# Recognition of a DUF1508 protein by a helical minibinder

The surface covered by this binder is mostly helical, with charged and polar side chains set around a few nonpolar ones, and with strands and loops at its margins. It belongs to a DUF1508 domain-containing protein from Micromonosporaceae. The binder is a 66-residue miniprotein that meets it with two helices.

Target sequence: MSNLRFEVHDSGSVAQPYYWRIVGRNGYDVLARSETLVRKEHALEMARLLKTSARQLRFEVFRSNAGYQPWSWRVWADNNKILISASETYTSHSAANAAAESVKGNAWSAEIVDKTRSAASSSARW

Starting binder sequence: QDDDDEFEFMQKQFARIFEEQAQELDNILESGDDSDDSEEQLAMVLANLAELLEHERDFLRDYAKQ

Modelled complex:
Amino acid sequence: MSNLRFEVHDSGSVAQPYYWRIVGRNGYDVLARSETLVRKEHALEMARLLKTSARQLRFEVFRSNAGYQPWSWRVWADNNKILISASETYTSHSAANAAAESVKGNAWSAEIVDKTRSAASSSARW
Amino acid sequence: QDDDDEFEFMQKQFARIFEEQAQELDNILESGDDSDDSEEQLAMVLANLAELLEHERDFLRDYAKQ
Repeated sequence: MSNLRFEVHDSGSVAQPYYWRIVGRNGYDVLARSETLVRKEHALEMARLLKTSARQLRFEVFRSNAGYQPWSWRVWADNNKILISASETYTSHSAANAAAESVKGNAWSAEIVDKTRSAASSSARW
Repeated sequence: QDDDDEFEFMQKQFARIFEEQAQELDNILESGDDSDDSEEQLAMVLANLAELLEHERDFLRDYAKQ
């Protein structure tokens, strides 16, 4: 069983310079990605919320388009706020649901990692 | 500014989630179910509660800093 990683990253946007994502253990499979955010602390708070509270959050499987892979999933913090959304689409409801359930069941053991430049900011000025 | 609104939102979130997880814990303990799934659920709920309290502590500490 692979461990998930919740990673906080620089986005490249001046106005909203941070985002976070869910990555499989190998570091290659990006399972979900947040919208860009103004504050790094907000991204860390959202990641910690998912880690501690997945069963108390609403995981929604939905039809995102009518194409070949129309299914996706996302996580809501409450009725009006999306915490994070799948970065993939799926050919069936069942496949999307399985991916969402895997994140829901494994979030508690995930490692949260700060991969932003500010995590090592003082060394960048040598 | 909006720091107070975000603080209130997070405080309400912590309270709601803690109550729900405490209820999950009570339900597991009252059922007496010894299944492997029940034991895994118990371990997860306990880990979640511990980390939720740590998250709330860190959040309050950061807010109190300024």

Every structure and binding outcome here comes from computation rather than experiment. All mutations are in the binder, and each variant is compared with the baseline, meaning the best design up to that point.

## Glu24Gln and Asp58Ser

Together, Glu24Gln and Asp58Ser are predicted to destabilize the complex greatly. In the starting binder, Glu24 on helix 1 forms a salt bridge with target Arg55 and a hydrogen bond with target Gln56, while Asp58 on helix 2 pairs with target Arg48. The variant cannot be placed reliably on the target. Loss of charge pairing is a likely cause, although the effects of the two mutations are not separated.

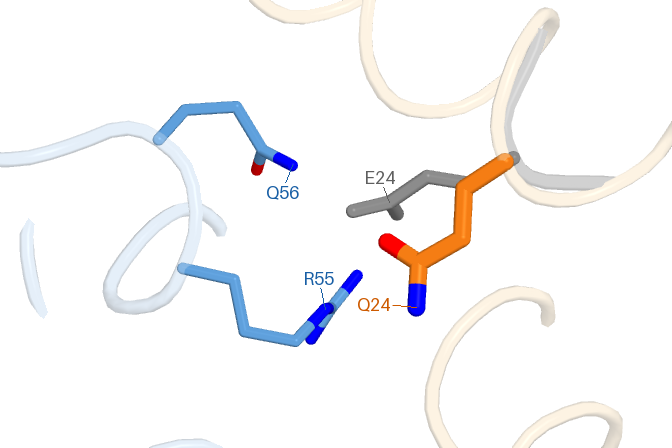
Glu24Gln near target Arg55 and Gln56, overlaid on the baseline pose, with the old side chain gray, the new one orange and target residues blue. Only one of the repeated predictions is pictured each time, with dashes for its possible hydrogen bonds; the description keeps to bonds found in a majority of the models.

## Glu24Ile

Glu24Ile alone is also predicted to cause a large destabilization. Isoleucine can supply neither the salt bridge to target Arg55 nor the hydrogen bond to target Gln56, and no dependable binding mode emerges. This polar part of the surface appears to need the carboxylate.

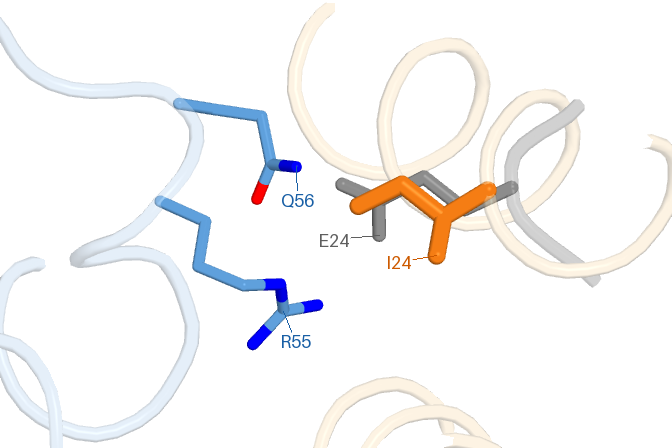
Glu24Ile, overlaid on the baseline pose, beside target Arg55 and Gln56.

## Glu6Ala

Glu6Ala, early in helix 1, is predicted to destabilize the complex. The glutamate has mixed surroundings, forming a salt bridge with target Arg39 while lying near the like charge of target Glu45. Alanine removes both attraction and repulsion, and may be too small to offer anything in return. Its own contacts remain uncertain.

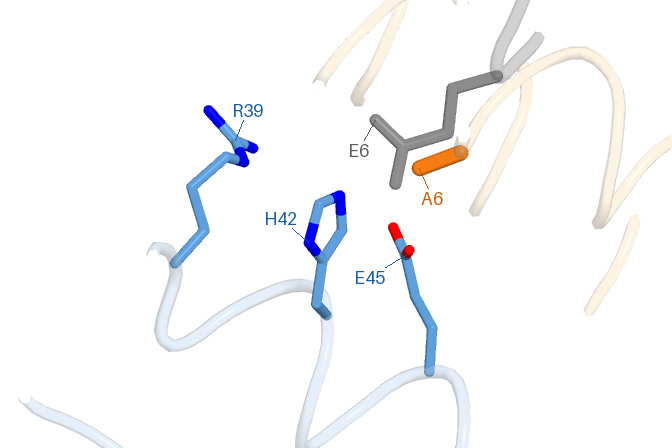
Glu6Ala with target Arg39, His42 and Glu45.

## Glu51Gln

On helix 2, Glu51Gln lowers the predicted stability of the complex. Binder Glu51 forms a salt bridge with target Lys51, and glutamine keeps roughly its shape without its charge. The variant's position is unresolved, but so conservative a replacement suggests that the charge itself contributes.

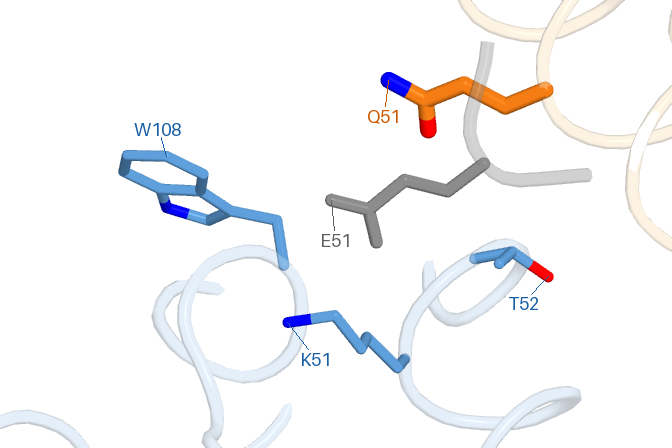
Glu51Gln with target Lys51, Thr52 and Trp108.

## Glu20Ser

A strong destabilization is predicted for Glu20Ser. The glutamate, on helix 1, rests against target Gln56, whereas the variant has no well-defined placement. Serine may be too short to preserve that contact, and its lower helix propensity could add to the cost.

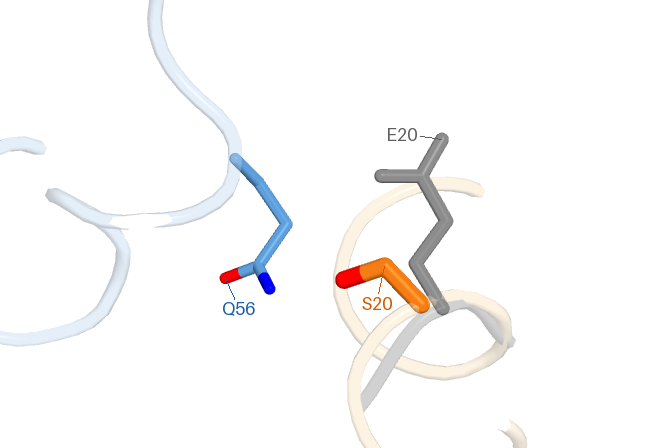
Glu20Ser beside target Gln56, superimposed on the baseline pose.

## Glu6Asp, Phe9Arg, Glu20Gly and Ala47Val

The combination of Glu6Asp, Phe9Arg, Glu20Gly and Ala47Val is predicted to destabilize the complex severely. In the baseline, Glu6 pairs with target Arg39, Phe9 grazes target Asp78 and Lys81, Glu20 lies against target Gln56, and Ala47 meets target Trp108. The new contacts cannot be assigned. Glycine could both remove packing and loosen helix 1, in keeping with the serine result, but any of these mutations may contribute.

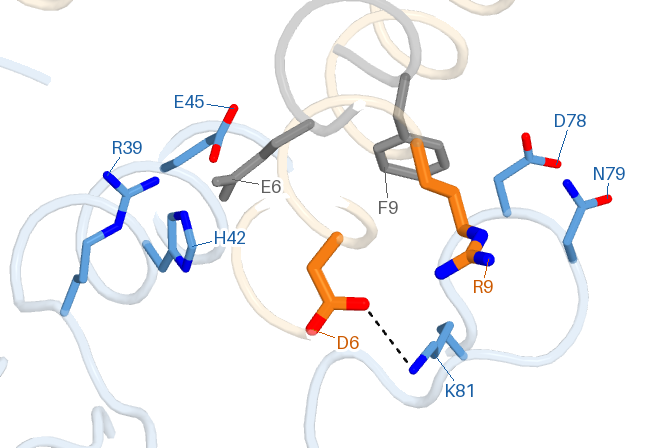
Phe9Arg and Glu6Asp with target residues including Arg39, Glu45, Asp78 and Lys81.

## Gln13Arg

With Gln13Arg, the modelled complex is far less stable. Gln13, on helix 1, only brushes target Leu49 and Ala77, and the arginine variant yields no trustworthy arrangement. A long, charged side chain is plausibly hard to accommodate beside these nonpolar residues. A light contact does not guarantee a tolerant position.

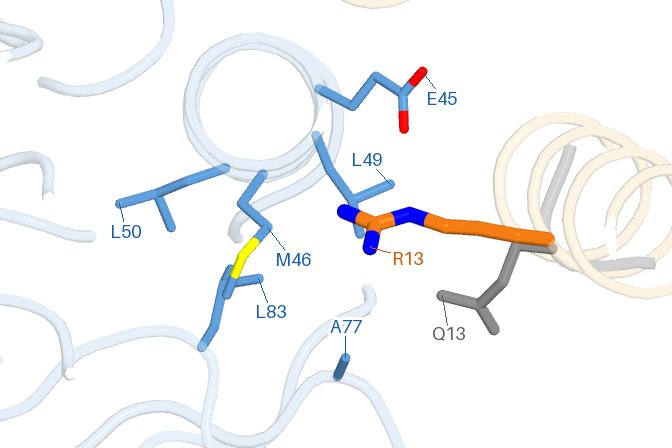
Gln13Arg, overlaid on the baseline pose, with target residues including Met46, Leu49, Ala77 and Leu83.

## Gln13Asn, Ile17Phe, Val45Leu and Asp58Tyr

Introducing Gln13Asn, Ile17Phe, Val45Leu and Asp58Tyr is predicted to destabilize the complex greatly. Beforehand, Gln13 and Val45 make only glancing contacts, Ile17 sits against target Ser53 and Gln56, and Asp58 pairs with target Arg48. Extra bulk at position 17 and lost charge at 58 are reasonable suspects, though the variant's geometry is too uncertain to tell. The starting design remains the baseline.

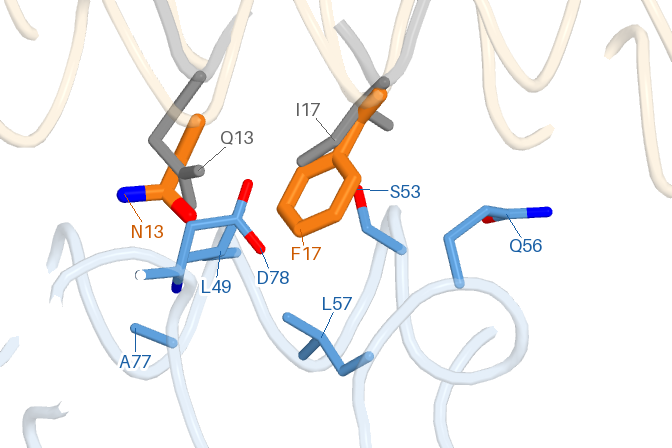
Ile17Phe and Gln13Asn with target residues including Leu49, Ser53, Gln56 and Ala77.

## His55Leu

His55Leu is predicted to stabilize the complex and is carried forward. On helix 2, the histidine lies against target Glu45 and Arg48. Leucine keeps those contacts and also reaches target Leu49. It probably suits the patch because the hydrocarbon stems of glutamate and arginine can join a neighbouring leucine to form a nonpolar surface. The gain comes even though binder Asp62 now lies near the like charge of target Glu45.

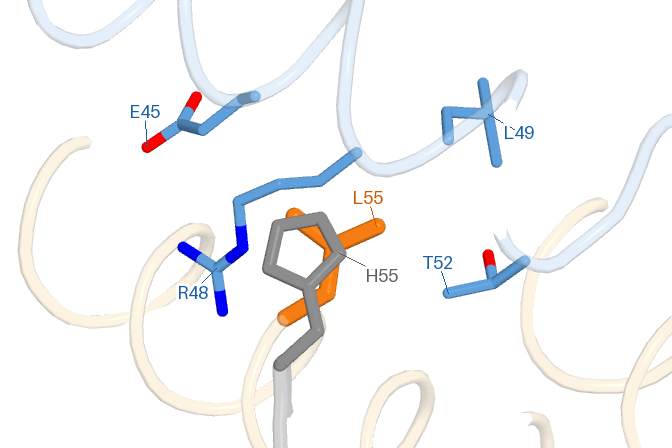
His55Leu with target Glu45, Arg48, Leu49 and Thr52.

## Glu6His, Lys12Arg, Leu42Lys and Met44Phe

Predicted stability rises with Glu6His, Lys12Arg, Leu42Lys and Met44Phe, and all four enter the baseline. In the preceding design, Glu6 rests on target Lys81. Histidine instead lies against target His42 and hydrogen-bonds to target Glu45, while binder Asp3 gains a salt bridge to target Arg39. Unlike alanine, histidine may therefore compensate for the missing glutamate.

Arg12 pairs with target Asp78, where lysine had no lasting contact. Phe44 keeps the methionine's contact with target Trp108 and extends it to target Arg55. Position 42 has no consistent partner before or after. The gain cannot be credited to any single mutation.

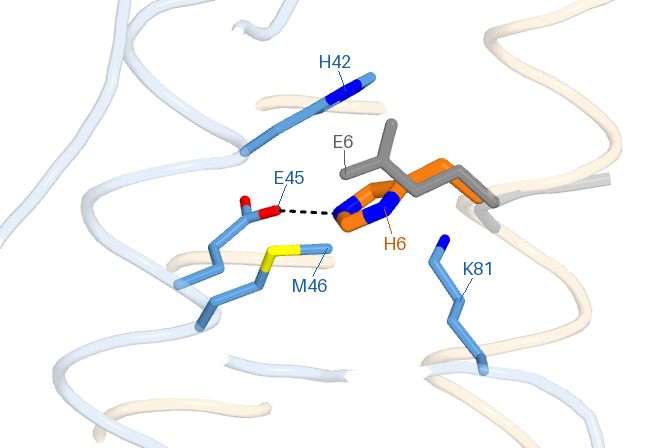
Glu6His with target His42, Glu45, Met46 and Lys81, the previous binder superimposed on the new pose.

## Leu55Phe

Leu55Phe is predicted to stabilize the complex further and becomes part of the baseline. Like leucine, the ring contacts target Glu45, Arg48 and Leu49, perhaps covering them more fully. Elsewhere, binder Phe9 gains a contact with target Leu49 as binder Ile17 loses one, and binder Asn48 gains hydrogen bonds to target Arg55 and the backbone of target Thr52. Some of the benefit may come from this wider adjustment.

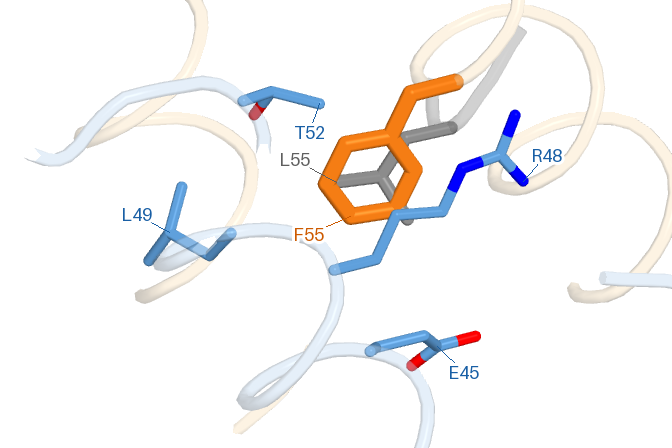
Leu55Phe with target Glu45, Arg48, Leu49 and Thr52.

## Asp3Leu, Gln21Met, Phe44His and Asp58Pro

The variant carrying Asp3Leu, Gln21Met, Phe44His and Asp58Pro is predicted to form a much less stable complex. Each replaced residue is engaged in the baseline. Asp3 pairs with target Arg39 and hydrogen-bonds to target His42, and Gln21 hydrogen-bonds to target Gln56 and the backbone of target Thr52. Phe44 covers target Arg55 and Trp108, and Asp58 pairs with target Arg48. No reliable fit is found afterwards. Lost polar bonds could explain this, as could proline distorting helix 2.

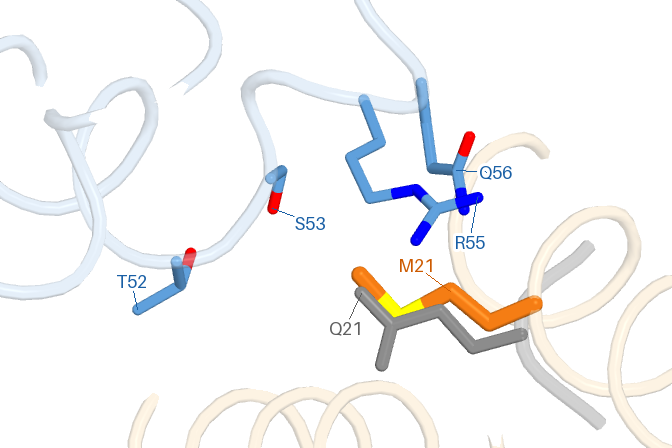
Gln21Met with target Thr52, Ser53, Arg55 and Gln56.

## Phe55Leu and Phe59Val

Pairing Phe55Leu with Phe59Val is predicted to stabilize the complex, and both are retained. The smaller side chains keep the same partners: target Glu45, Arg48 and Leu49 for position 55, and target Glu45 for position 59. Binder Asp2, Met10 and Gln13 gain packing against target Val38, Glu45 and Asp78, respectively. Meanwhile, Asp3 loses its hydrogen bond to target His42, Asn48 its bond to target Thr52, and Phe9 its contact with target Leu49.

Leucine fares worse than phenylalanine at 55 when Phe59 is present, so the benefit appears to depend on valine one helical turn away. Less bulk there may let the helices settle differently.

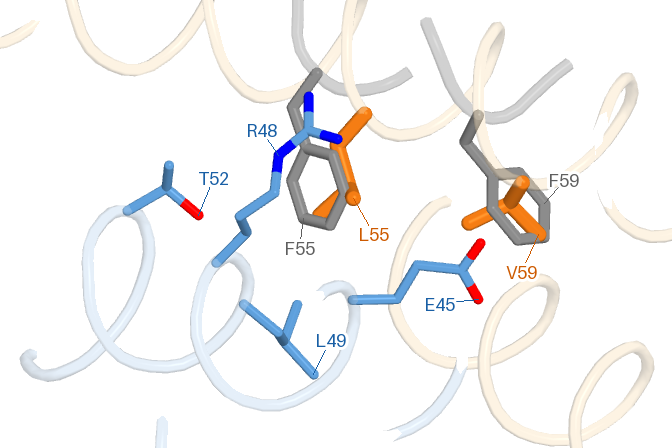
Phe55Leu and Phe59Val with target Glu45, Arg48, Leu49 and Thr52.

## Asn48Leu

Asn48Leu is predicted to destabilize the complex sharply. In the current baseline, this helix 2 asparagine only skims target Thr52 and Arg55, and the leucine variant has no credible placement. Such light contacts do not explain the size of the loss, although the hydrogen bonds in earlier designs suggest a site suited to a small polar group.

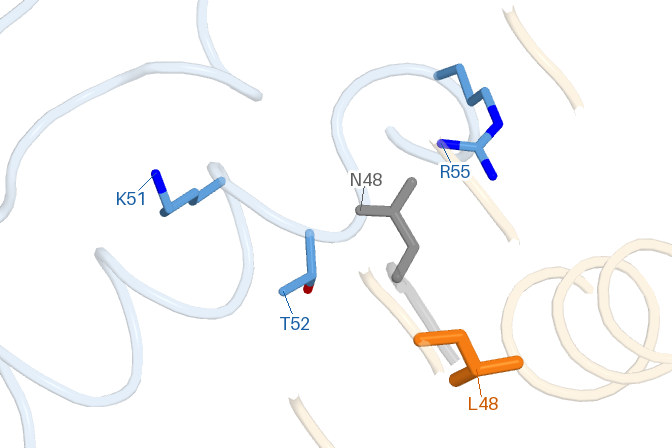
Asn48Leu, overlaid on the baseline pose, near target Lys51, Thr52 and Arg55.

## Glu54Gln

Glu54Gln leaves predicted stability essentially unchanged and is not adopted. Either side chain on helix 2 makes only marginal contact with target Arg48. The contrast with Glu51Gln suggests that an acid matters more when it forms a salt bridge than when it merely lies near a basic residue.

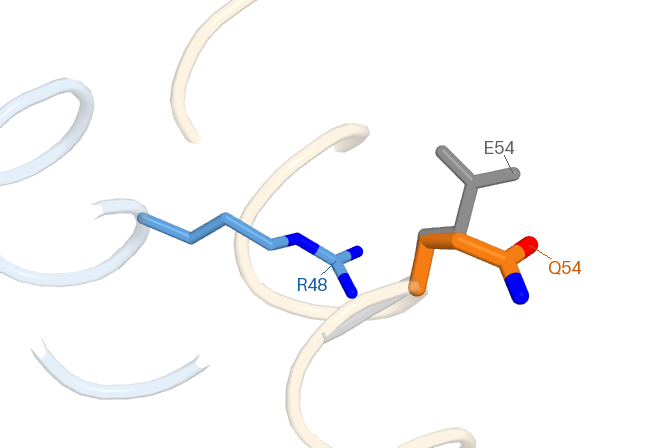
Glu54Gln beside target Arg48.

## Leu55Met and Asp58Leu

A large predicted destabilization follows Leu55Met and Asp58Leu. Methionine keeps the contacts with target Arg48 and Leu49 but exchanges target Glu45 for Thr52. Leu58 gives up the salt bridge to target Arg48 and scarcely reaches that residue or target Glu45. Binder Glu51 now pairs with the arginine, but on helix 1, Gln21 loses its hydrogen bond to target Thr52, and Glu24 loses its packing on target Arg55 and its hydrogen bond to target Gln56. The changes on helix 2 seem to disturb the seating of both helices.

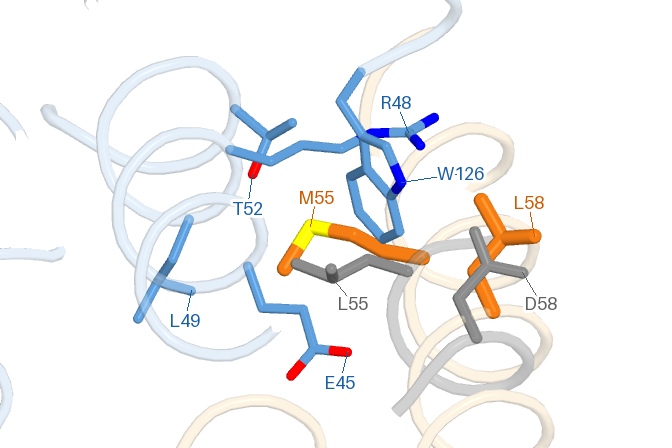
Leu55Met and Asp58Leu with target residues including Glu45, Arg48, Leu49 and Thr52.

## Ile17Gly and Asp62Glu

Ile17Gly with Asp62Glu is predicted to destabilize the complex, so the baseline stands. Glycine forfeits the isoleucine's packing against target Ser53 and Gln56. Nearby, binder Arg16 loses a hydrogen bond to the backbone of target Gln56, and Glu24 loses packing on target Arg55. Glu62 still touches target Glu41 and gains a salt bridge with target Arg39, while its like-charge neighbour changes from target Glu45 to Glu41. The losses on helix 1 plausibly outweigh the new ion pair.

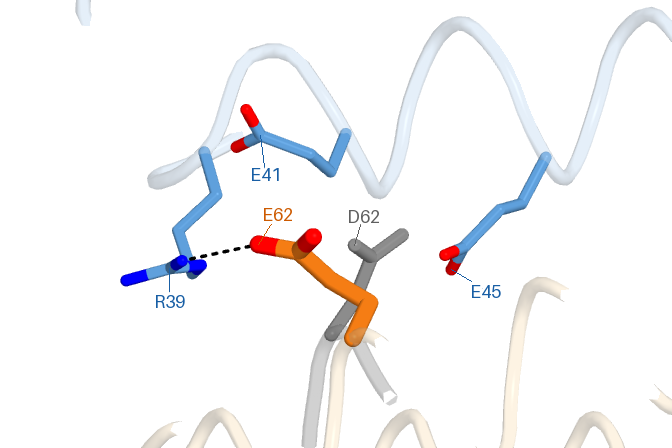
Asp62Glu with target Arg39, Glu41 and Glu45.

## The resulting design

The best design overall is the one produced by Phe55Leu and Phe59Val. Relative to the start, it carries Glu6His, Lys12Arg, Leu42Lys, Met44Phe, His55Leu and Phe59Val. Its complex is predicted to be far more stable, and its interface is modelled with confidence.

Final binder sequence: QDDDDHFEFMQRQFARIFEEQAQELDNILESGDDSDDSEEQKAFVLANLAELLELERDVLRDYAKQ

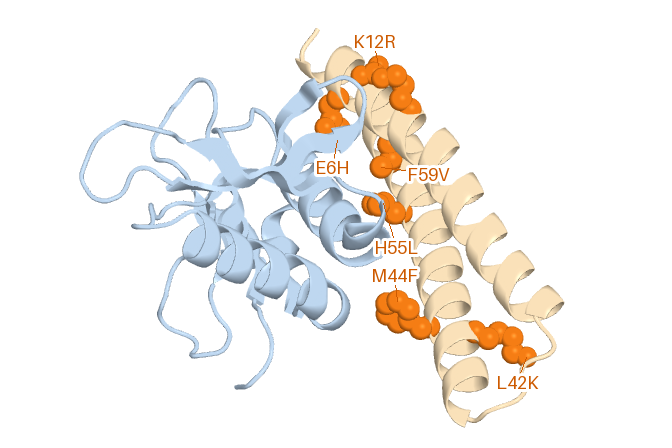
The whole final complex, with the target pale blue, the binder pale orange and side chains that differ from the start as orange spheres.

## What this target wants from a binder

The predictions favor nonpolar packing flanked by acids that meet the target's basic residues. Binder position 55 does well with leucine or phenylalanine against target Glu45, Arg48 and Leu49, and the best pairing tried is Leu55 with Val59. Single mutations support keeping Glu24 opposite target Arg55, Glu20 against target Gln56 and, at least in the starting design, Glu51 opposite target Lys51. Asp58 opposite target Arg48 also appears valuable, although it is only ever replaced alongside other residues.

Grouped mutations give less direct support for His6 beside target His42 and Glu45, Phe44 on target Arg55 and Trp108, and Asp3 paired with target Arg39. The same holds for the nonpolar Ile17 and the hydrogen-bonding Gln21 around target Gln56.

The predictions argue against stripping charge from salt bridges without a compensating contact, and against arginine at binder position 13 or leucine at 48, however lightly the original residues touch. Variants with glycine or proline in the contacting helices also fare poorly, which points to keeping helix-friendly side chains long enough to reach the target.